# Side-chain chemistry at an antibody interface with the regulator Xre

The site addressed on Xre, a helix-turn-helix transcriptional regulator from Clostridia, posed a problem of mixed chemistry. Its helices and connecting loops placed lysines and an arginine beside leucines and tyrosines, so a binder had to accommodate charged and nonpolar groups within one small area.

Target sequence: MVDFGNTLKTLRLYNKMTQAQLAQKLGLTKSVISAYENGLRLPSYDILIHIAKIFKVTTDYLLNVETPNNIDLSGLSAAEKEALLKLIQAMKQKRLCNSEEHY

Starting antibody Fv: VH: QVQLVQSGAEVKKPGASVKVSCKASGYTFTKSIFVWVRQAPGQGLEWMGDLSVKFNKVFYSENFKGRVTMTRDTSTSTVYMELSSLRSEDTAVYYCARFNLSIEAIDHWGQGTLVTVSS VL: DIQMTQSPSSLSASVGDRVTITCQASQDIDNYLSWYQQKPGKAPKLLIYYADSLADGVPSRFSGSGSGQDYTLTISSLQPEDFATYYCLQNYGTQWTFGQGTKLEIK

The two are predicted to dock like this:
Amino acid sequence: MVDFGNTLKTLRLYNKMTQAQLAQKLGLTKSVISAYENGLRLPSYDILIHIAKIFKVTTDYLLNVETPNNIDLSGLSAAEKEALLKLIQAMKQKRLCNSEEHY
Amino acid sequence: QVQLVQSGAEVKKPGASVKVSCKASGYTFTKSIFVWVRQAPGQGLEWMGDLSVKFNKVFYSENFKGRVTMTRDTSTSTVYMELSSLRSEDTAVYYCARFNLSIEAIDHWGQGTLVTVSS
Amino acid sequence: DIQMTQSPSSLSASVGDRVTITCQASQDIDNYLSWYQQKPGKAPKLLIYYADSLADGVPSRFSGSGSGQDYTLTISSLQPEDFATYYCLQNYGTQWTFGQGTKLEIK
């Protein structure tokens, strides 16, 4: 179901980073990284892009949408694609009291 | 169900190289991290390095940098460790092992490969 | 590199004894530490991961504790099958280090 946290943990471990080291690169705290990895919180759109850049992967890879669950988005406008991403984030979000995503 | 089967014992002369294989089964090979550890007779465990299969990313111990090469062959689900410029002090049992990402620790070990370096 | 100092180097104990073994890291390793048991002629076996979590199939008489630089493995009531050599491993960052080992022998 929520595979982002497991994917993030796996990428961090492939690069032999601690949670604290990854947090420093993202301008976040260790506890926020732990919350992402345990599925308790979802990243903002710009943090997701930053993670993709650090690990040299696509956002599709991070969201587990480039494998058997790929969805054909051809024919959708940029606005419709953005709305779908926000919906996916909302459906995957766990309860974190102070977590607000922008974009 | 995870199994790591290593190549057999080897005897080498000083200055030679050795390449130890480790065939993995019962696990998704491409998502694995493999760790190489050696143990000289009567001595402790020594980390040599590790390899992430998916990205072919290696990290070597500074004590072995320049003499050790770790590779993989996805078609045979096999990882390799090659140690060059062998010395008598490289006589040891060489283990491959699996790093379990969920617990962040080594949870399965191969049977070990004895490499003897003698003149 | 992070140095791992394991104490004691060897230890004699009787069945039923409580045994403690320590590992000290040269810097804070934030619980990135695991404990392994090795019997002669065999590969090591995982006991404890992430400083204090018991691995599957490991008896509850084994426990881990500690934080920062100082970590402890405890065997609450020693059994005959526990006579072995014990190692800690730090996996903080890119260079990993085993402790030198603690040999636990029958008194």
């Amino acid at each position: 179901m929520v595979d982002f946290g497991n994917t993030l943990k796996t990428l961090r471990l492939y690069n032999k980073m601690t949670q604290a080291q990854l947090a420093q690169k993202l301008g976040l705290t260790k506890s926020v990284i732990s919350a992402y990895e345990n599925g308790l919180r979802l990243p903002s759109y710009d943090i997701l892009i930053h993670i993709a850049k650090i690990f040299k992967v696509t956002t599709d890879y991070l969201l587990n949408v480039e494998t058997p669950n790929n969805i054909d988005l051809s024919g959708l406008s940029a606005a419709e694609k953005e709305a779908l991403l926000k919906l996916i984030q909302a459906m995957k979000q766990k309860r974190l009291c102070n977590s607000e995503e922008h974009y | 169900q995870v199994q790591l089967v290593q190549s057999g014992a080897e005897v080498k002369k000083p200055g030679a190289s050795v390449k130890v294989s480790c065939k993995a089964s019962g696990y998704t090979f491409t998502k694995s991290i493999f760790v190489w550890v050696r143990q000289a007779p009567g001595q402790g465990l020594e980390w040599m390095g590790d390899l992430s299969v998916k990205f072919n990313k290696v990290f070597y111990s500074e004590n072995f940098k320049g003499r050790v090469t770790m590779t993989r062959d996805t078609s045979t689900s096999t990882v390799y460790m090659e140690l060059s410029s062998l010395r008598s002090e490289d006589t040891a049992v060489y283990y491959c092992a699996r790093f379990n990402l969920s617990i962040e620790a080594i949870d399965h070990w191969g049977q070990g490969t004895l490499v003897t370096v003698s003149s | 590199d992070i140095q791992m100092t394991q104490s004691p180097s060897s230890l004699s104990a009787s069945v039923g004894d409580r045994v403690t073994i320590t590992c000290q890291a040269s810097q804070d390793i934030d619980n990135y530490l695991s404990w392994y048991q090795q019997k002669p002629g065999k590969a090591p076996k995982l006991l404890i991961y992430y400083a204090d979590s018991l691995a599957d199939g490991v008896p509850s008489r084994f426990s881990g504790s500690g934080s920062g630089q100082d970590y402890t493995l405890t065997i609450s009531s020693l059994q005959p099958e526990d006579f072995a050599t014990y190692y800690c491993l730090q996996n903080y960052g890119t260079q990993w280090t085993f402790g030198q080992g603690t040999k636990l022998e029958i008194k």

Heavy- and light-chain residues carry the prefixes H: and L:, target residues carry none, and numbering is sequential along each chain. All structures, and all judgements of whether a mutation strengthened, weakened or preserved binding, came from computation rather than measurement. Each design added one mutation to the working design, the best obtained up to that point, and was compared with it.

## The light-chain loops and CDR-H2

Introduced into the starting design, L:Y32L was predicted to leave binding essentially unaltered. This CDR-L1 tyrosine had packed against T18 and hydrogen-bonded to the backbone of Q19, whereas the shorter, nonpolar leucine made no persistent contact. The salt bridge from H:E104 to R12 also disappeared. These interactions therefore seemed individually dispensable, but with no gain the tyrosine was retained.

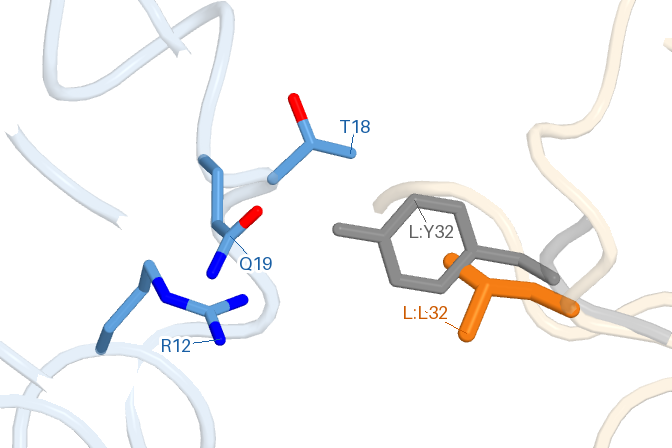
L:Y32L beside R12, T18 and Q19, with the old side chain in gray, the new one in orange and target residues in blue. Each close-up shows one of several predicted models, with close polar atoms joined by dashes; the text counts only contacts that most of the models share.

H:S52K was a probable impairment. The CDR-H2 serine had rested against Y14, and with lysine in its place no reliable pose was obtained. A long, charged side chain plausibly could not fit the space that serine had occupied next to the ring.

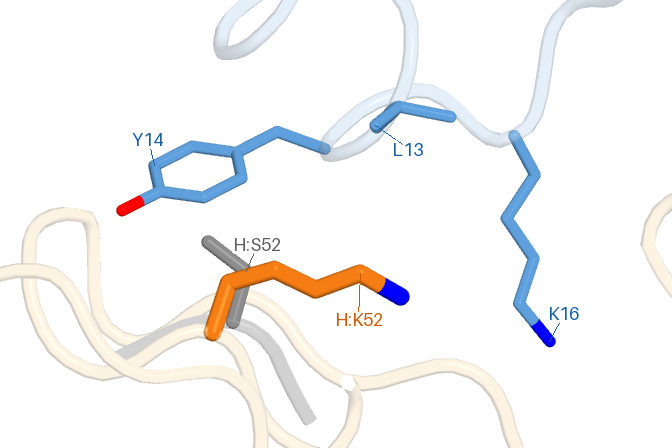
H:S52K with target residues L13, Y14 and K16.

Predicted binding after H:D50E was far worse than that of the working design. The aspartate, also in CDR-H2, had packed against K16 and formed a salt bridge with it, while the glutamate variant could not be placed with confidence. Because the charge was conserved, the result suggested a strict geometric requirement, with one extra methylene enough to misplace the carboxylate.

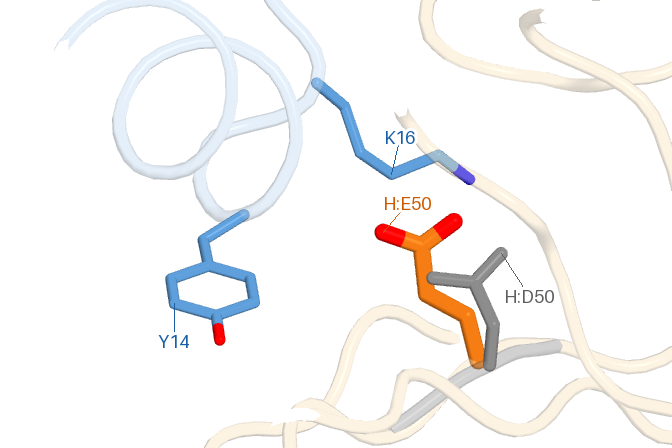
H:D50E near Y14 and K16, with the variant superimposed on the earlier design's pose.

L:D30W sent computed binding sharply down. The CDR-L1 aspartate had formed a salt bridge with K30, and the tryptophan variant had no dependable pose. The mutation removed a complementary charge and added a bulky ring, either of which could have been responsible.

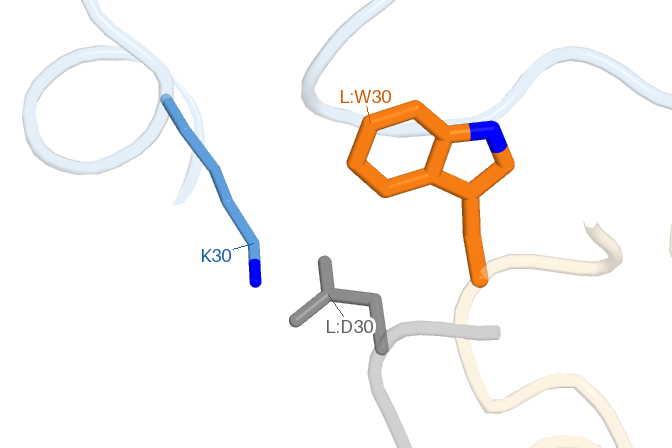
L:D30W with target residue K30.

In the working design, L:T94W was expected to impair binding severely. This CDR-L3 threonine had made a backbone hydrogen bond to K16, and its replacement left the complex poorly defined. Tryptophan offers the same backbone groups, so the likelier cause was an indole crowding the surroundings of K16 or distorting the loop.

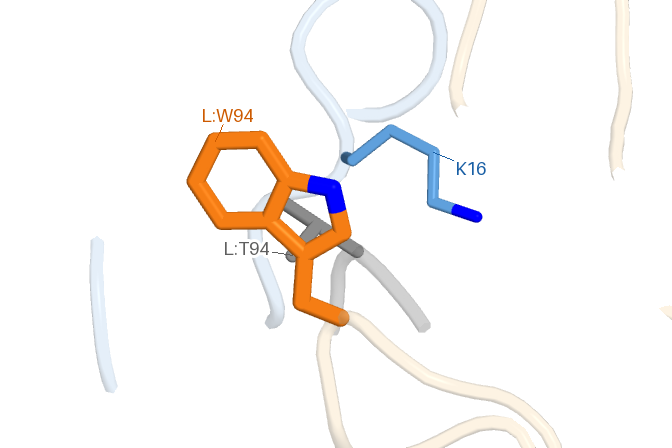
L:T94W with target residue K16.

## The CDR-H3 loop

H:F99D was a probable impairment, and a large one. The phenylalanine had no stable contact with the target, yet the aspartate variant yielded no convincing pose. Direct contacts did not explain this, although the ring may have supported the loop in a nonpolar environment that a carboxylate would tolerate poorly.

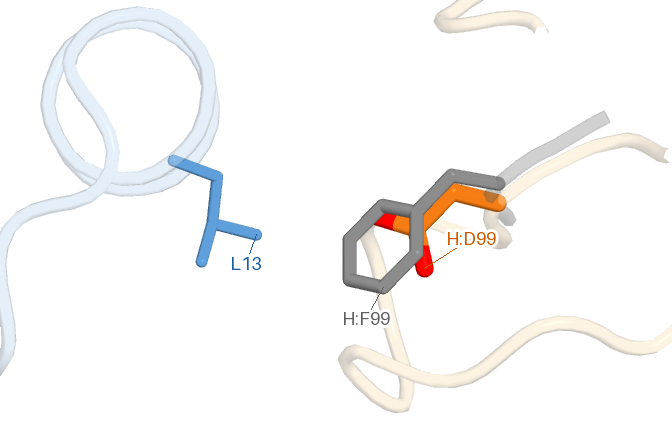
H:F99D with target residue L13.

Modelled binding after H:E104N fell far below that of the working design. The glutamate had packed against K9 and L13 and formed salt bridges with K9 and R12, while the asparagine variant's pose was uncertain. A shorter, neutral amide presumably lacked both the reach and the charge suited to this basic stretch of helix.

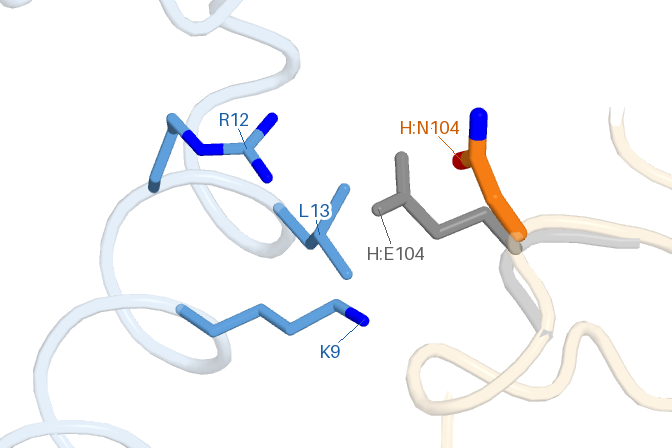
H:E104N near K9, R12 and L13, with the variant superimposed on the earlier design's pose.

With H:D107A, predicted binding rose. Neither aspartate nor alanine engaged the target persistently, but H:I33 in CDR-H1 and H:F99 now packed against L13, while H:K54 lost its contact with Y61. The effect appeared indirect, perhaps an adjustment of CDR-H3 that improved nonpolar packing around L13. This variant became the working design.

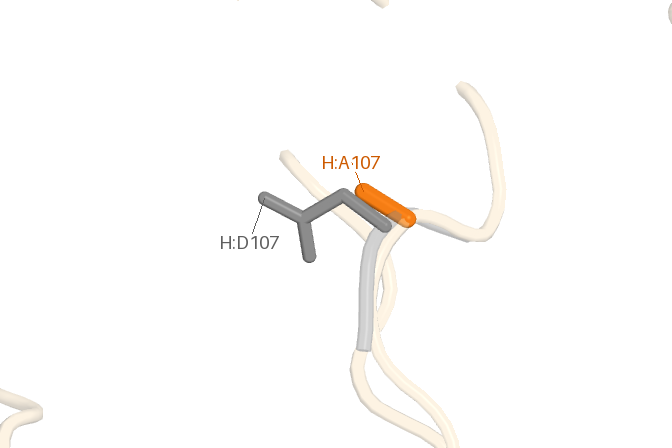
H:D107A, with no target residue near enough to be drawn.

## The surroundings of Y14 and K16

Added to the working design, H:S52A was predicted to strengthen binding, and it was carried forward. Alanine packed against Y14 just as serine had, so no new contact accounted for the gain. Together with the lysine result, this suggested a confined position where a methyl group suited the aromatic neighbour better than a hydroxyl or a long cation.

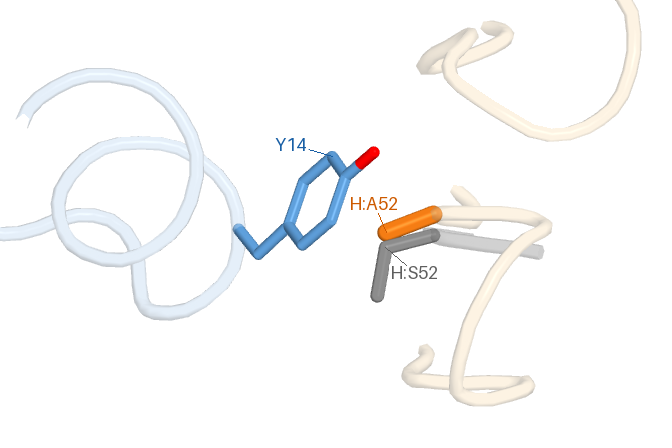
H:S52A with target residue Y14.

L:G93R probably made no difference to binding. The CDR-L3 glycine had only grazed K16 and T18, and arginine instead packed against Q21. The position evidently had room for a long side chain, but the added contact brought no computed benefit, and glycine was kept.

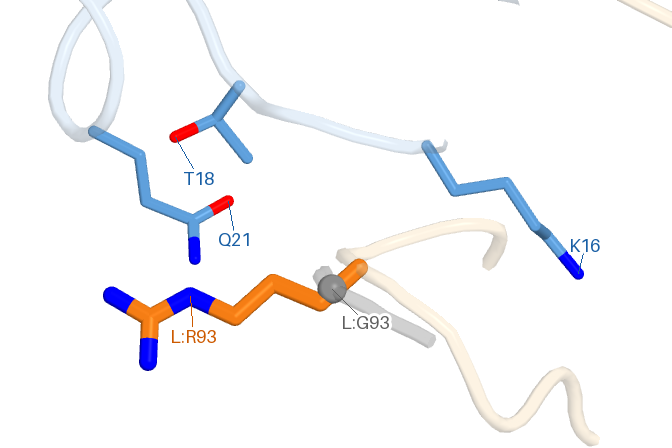
L:G93R with target residues K16, T18 and Q21.

Expected binding after H:D50Q was much poorer than that of the working design. The packing and salt bridge with K16 were lost, and the antibody adopted a different pose in which glutamine merely brushed T29. Glutamate had kept the charge and glutamine had removed it, but both were longer than aspartate. The simplest inference was that K16 required a carboxylate at aspartate's reach, although the role of charge was not isolated.

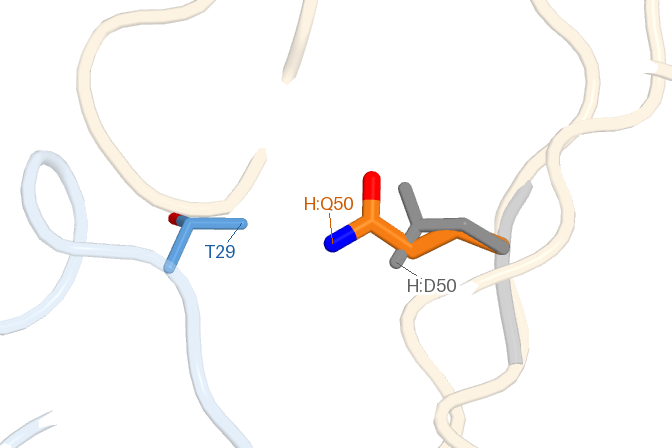
H:D50Q with target residue T29, with the old binder superimposed on the new pose.

## The contacts with K9 and Y61

H:E104S lowered predicted binding steeply. In the working design, the glutamate still packed against K9 and L13 and paired with K9 and R12, despite lying near the like-charged E37. Serine, like asparagine, gave no trustworthy pose. Any relief of repulsion from E37 was apparently outweighed by the loss of a long acidic side chain. Since the R12 bridge had vanished with little consequence under L:Y32L, the interactions with K9 and L13 may have mattered more.

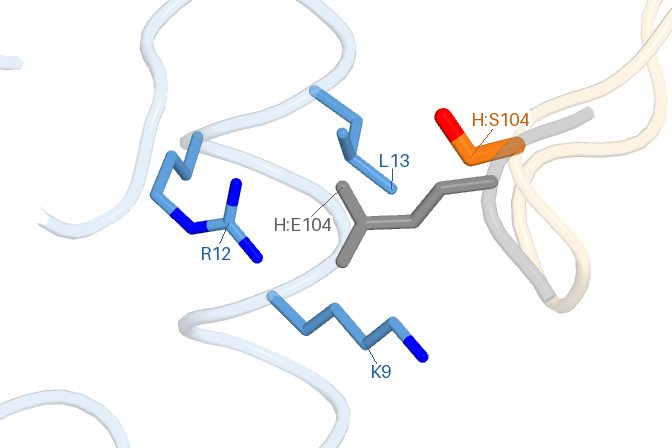
H:E104S with target residues K9, R12 and L13.

Placed in the working design, H:K54E was computed to improve binding. The CDR-H2 lysine had by then packed only against Y14, whereas glutamate packed against and hydrogen-bonded to Y14 and Y61. A carboxylate is a good acceptor for tyrosine hydroxyls, which probably contributed. H:F55 also gained contact with Y61 while losing L11, and the backbone hydrogen bond from H:K31 to Y14 was lost. The mutation was carried forward.

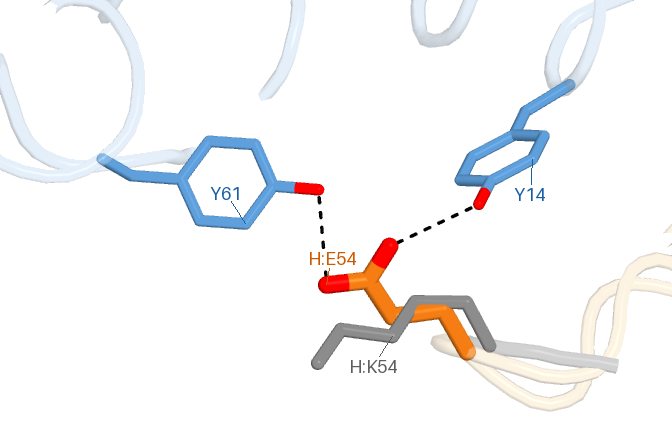
H:K54E with target residues Y14 and Y61.

H:E54T was a probable setback. Threonine preserved the packing and hydrogen bond with Y14 but no longer reached Y61. The H:K31 bond to Y14 and the H:F55 contact with L11 returned, without compensating. Lysine and threonine had both engaged Y14 alone, which supported the inference that glutamate's advantage lay in spanning the two tyrosines, and it was retained.

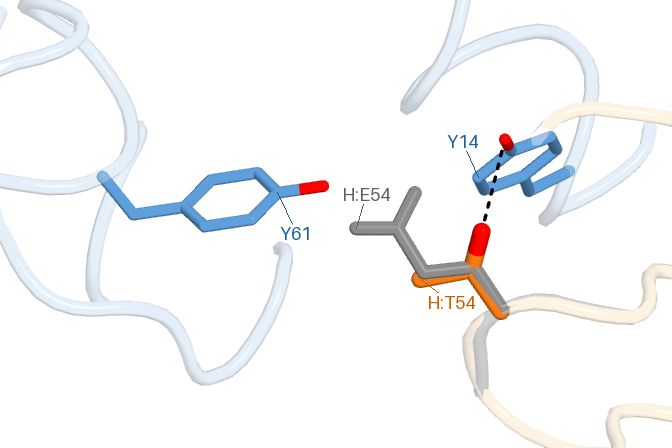
H:E54T with target residues Y14 and Y61, with the old binder superimposed on the new pose.

Predicted binding after H:S102K was on par with that of the working design. Serine and lysine made the same backbone hydrogen bond from CDR-H3 to K9. An interaction through the main chain was probably indifferent to this exchange, and serine was kept.

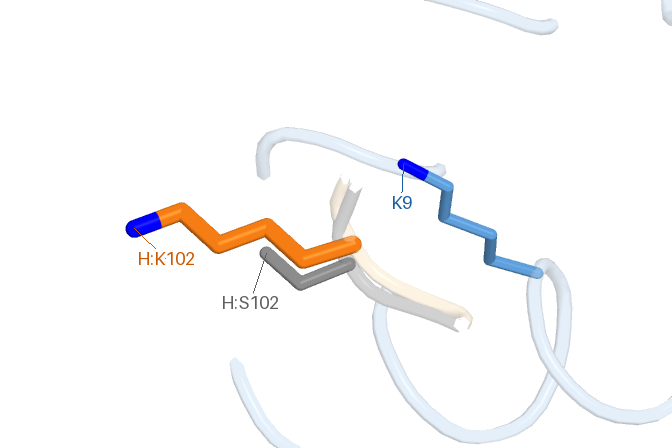
H:S102K with target residue K9.

## The resulting interface

The best design combined H:D107A, H:S52A and H:K54E. It was predicted to bind far better than the starting antibody, with a confidently modelled interface.

Its sequence was: VH: QVQLVQSGAEVKKPGASVKVSCKASGYTFTKSIFVWVRQAPGQGLEWMGDLAVEFNKVFYSENFKGRVTMTRDTSTSTVYMELSSLRSEDTAVYYCARFNLSIEAIAHWGQGTLVTVSS VL: DIQMTQSPSSLSASVGDRVTITCQASQDIDNYLSWYQQKPGKAPKLLIYYADSLADGVPSRFSGSGSGQDYTLTISSLQPEDFATYYCLQNYGTQWTFGQGTKLEIK

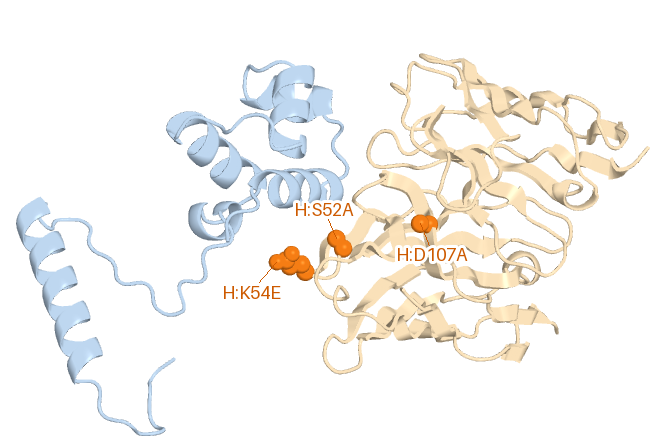
The whole final complex, with the target in pale blue, the binder in pale orange and side chains that differ from the start as orange spheres.

The predictions favored acidic side chains opposite the target's lysines: aspartate at H:50 for K16, glutamate at H:104 for K9 and the neighbouring R12, and aspartate at L:30 for K30. Around the tyrosines, they favored a small nonpolar residue at H:52 against Y14 and a glutamate at H:54 long enough to reach Y61 as well. Nonpolar packing on L13 came from H:I33, H:F99 and H:L101, with alanine at H:107 apparently helping indirectly. H:F55 covered Y14, V57 and Y61, and H:F59 and L:W96 flanked K16, although none of these three was varied.

The substitutions tried at L:32, L:93 and H:102 were tolerated without predicted gain. The predictions argued against lengthening H:50, placing a short neutral residue at H:104, shortening H:54 to threonine, making H:99 acidic, or introducing bulky side chains at H:52, L:30 or L:94.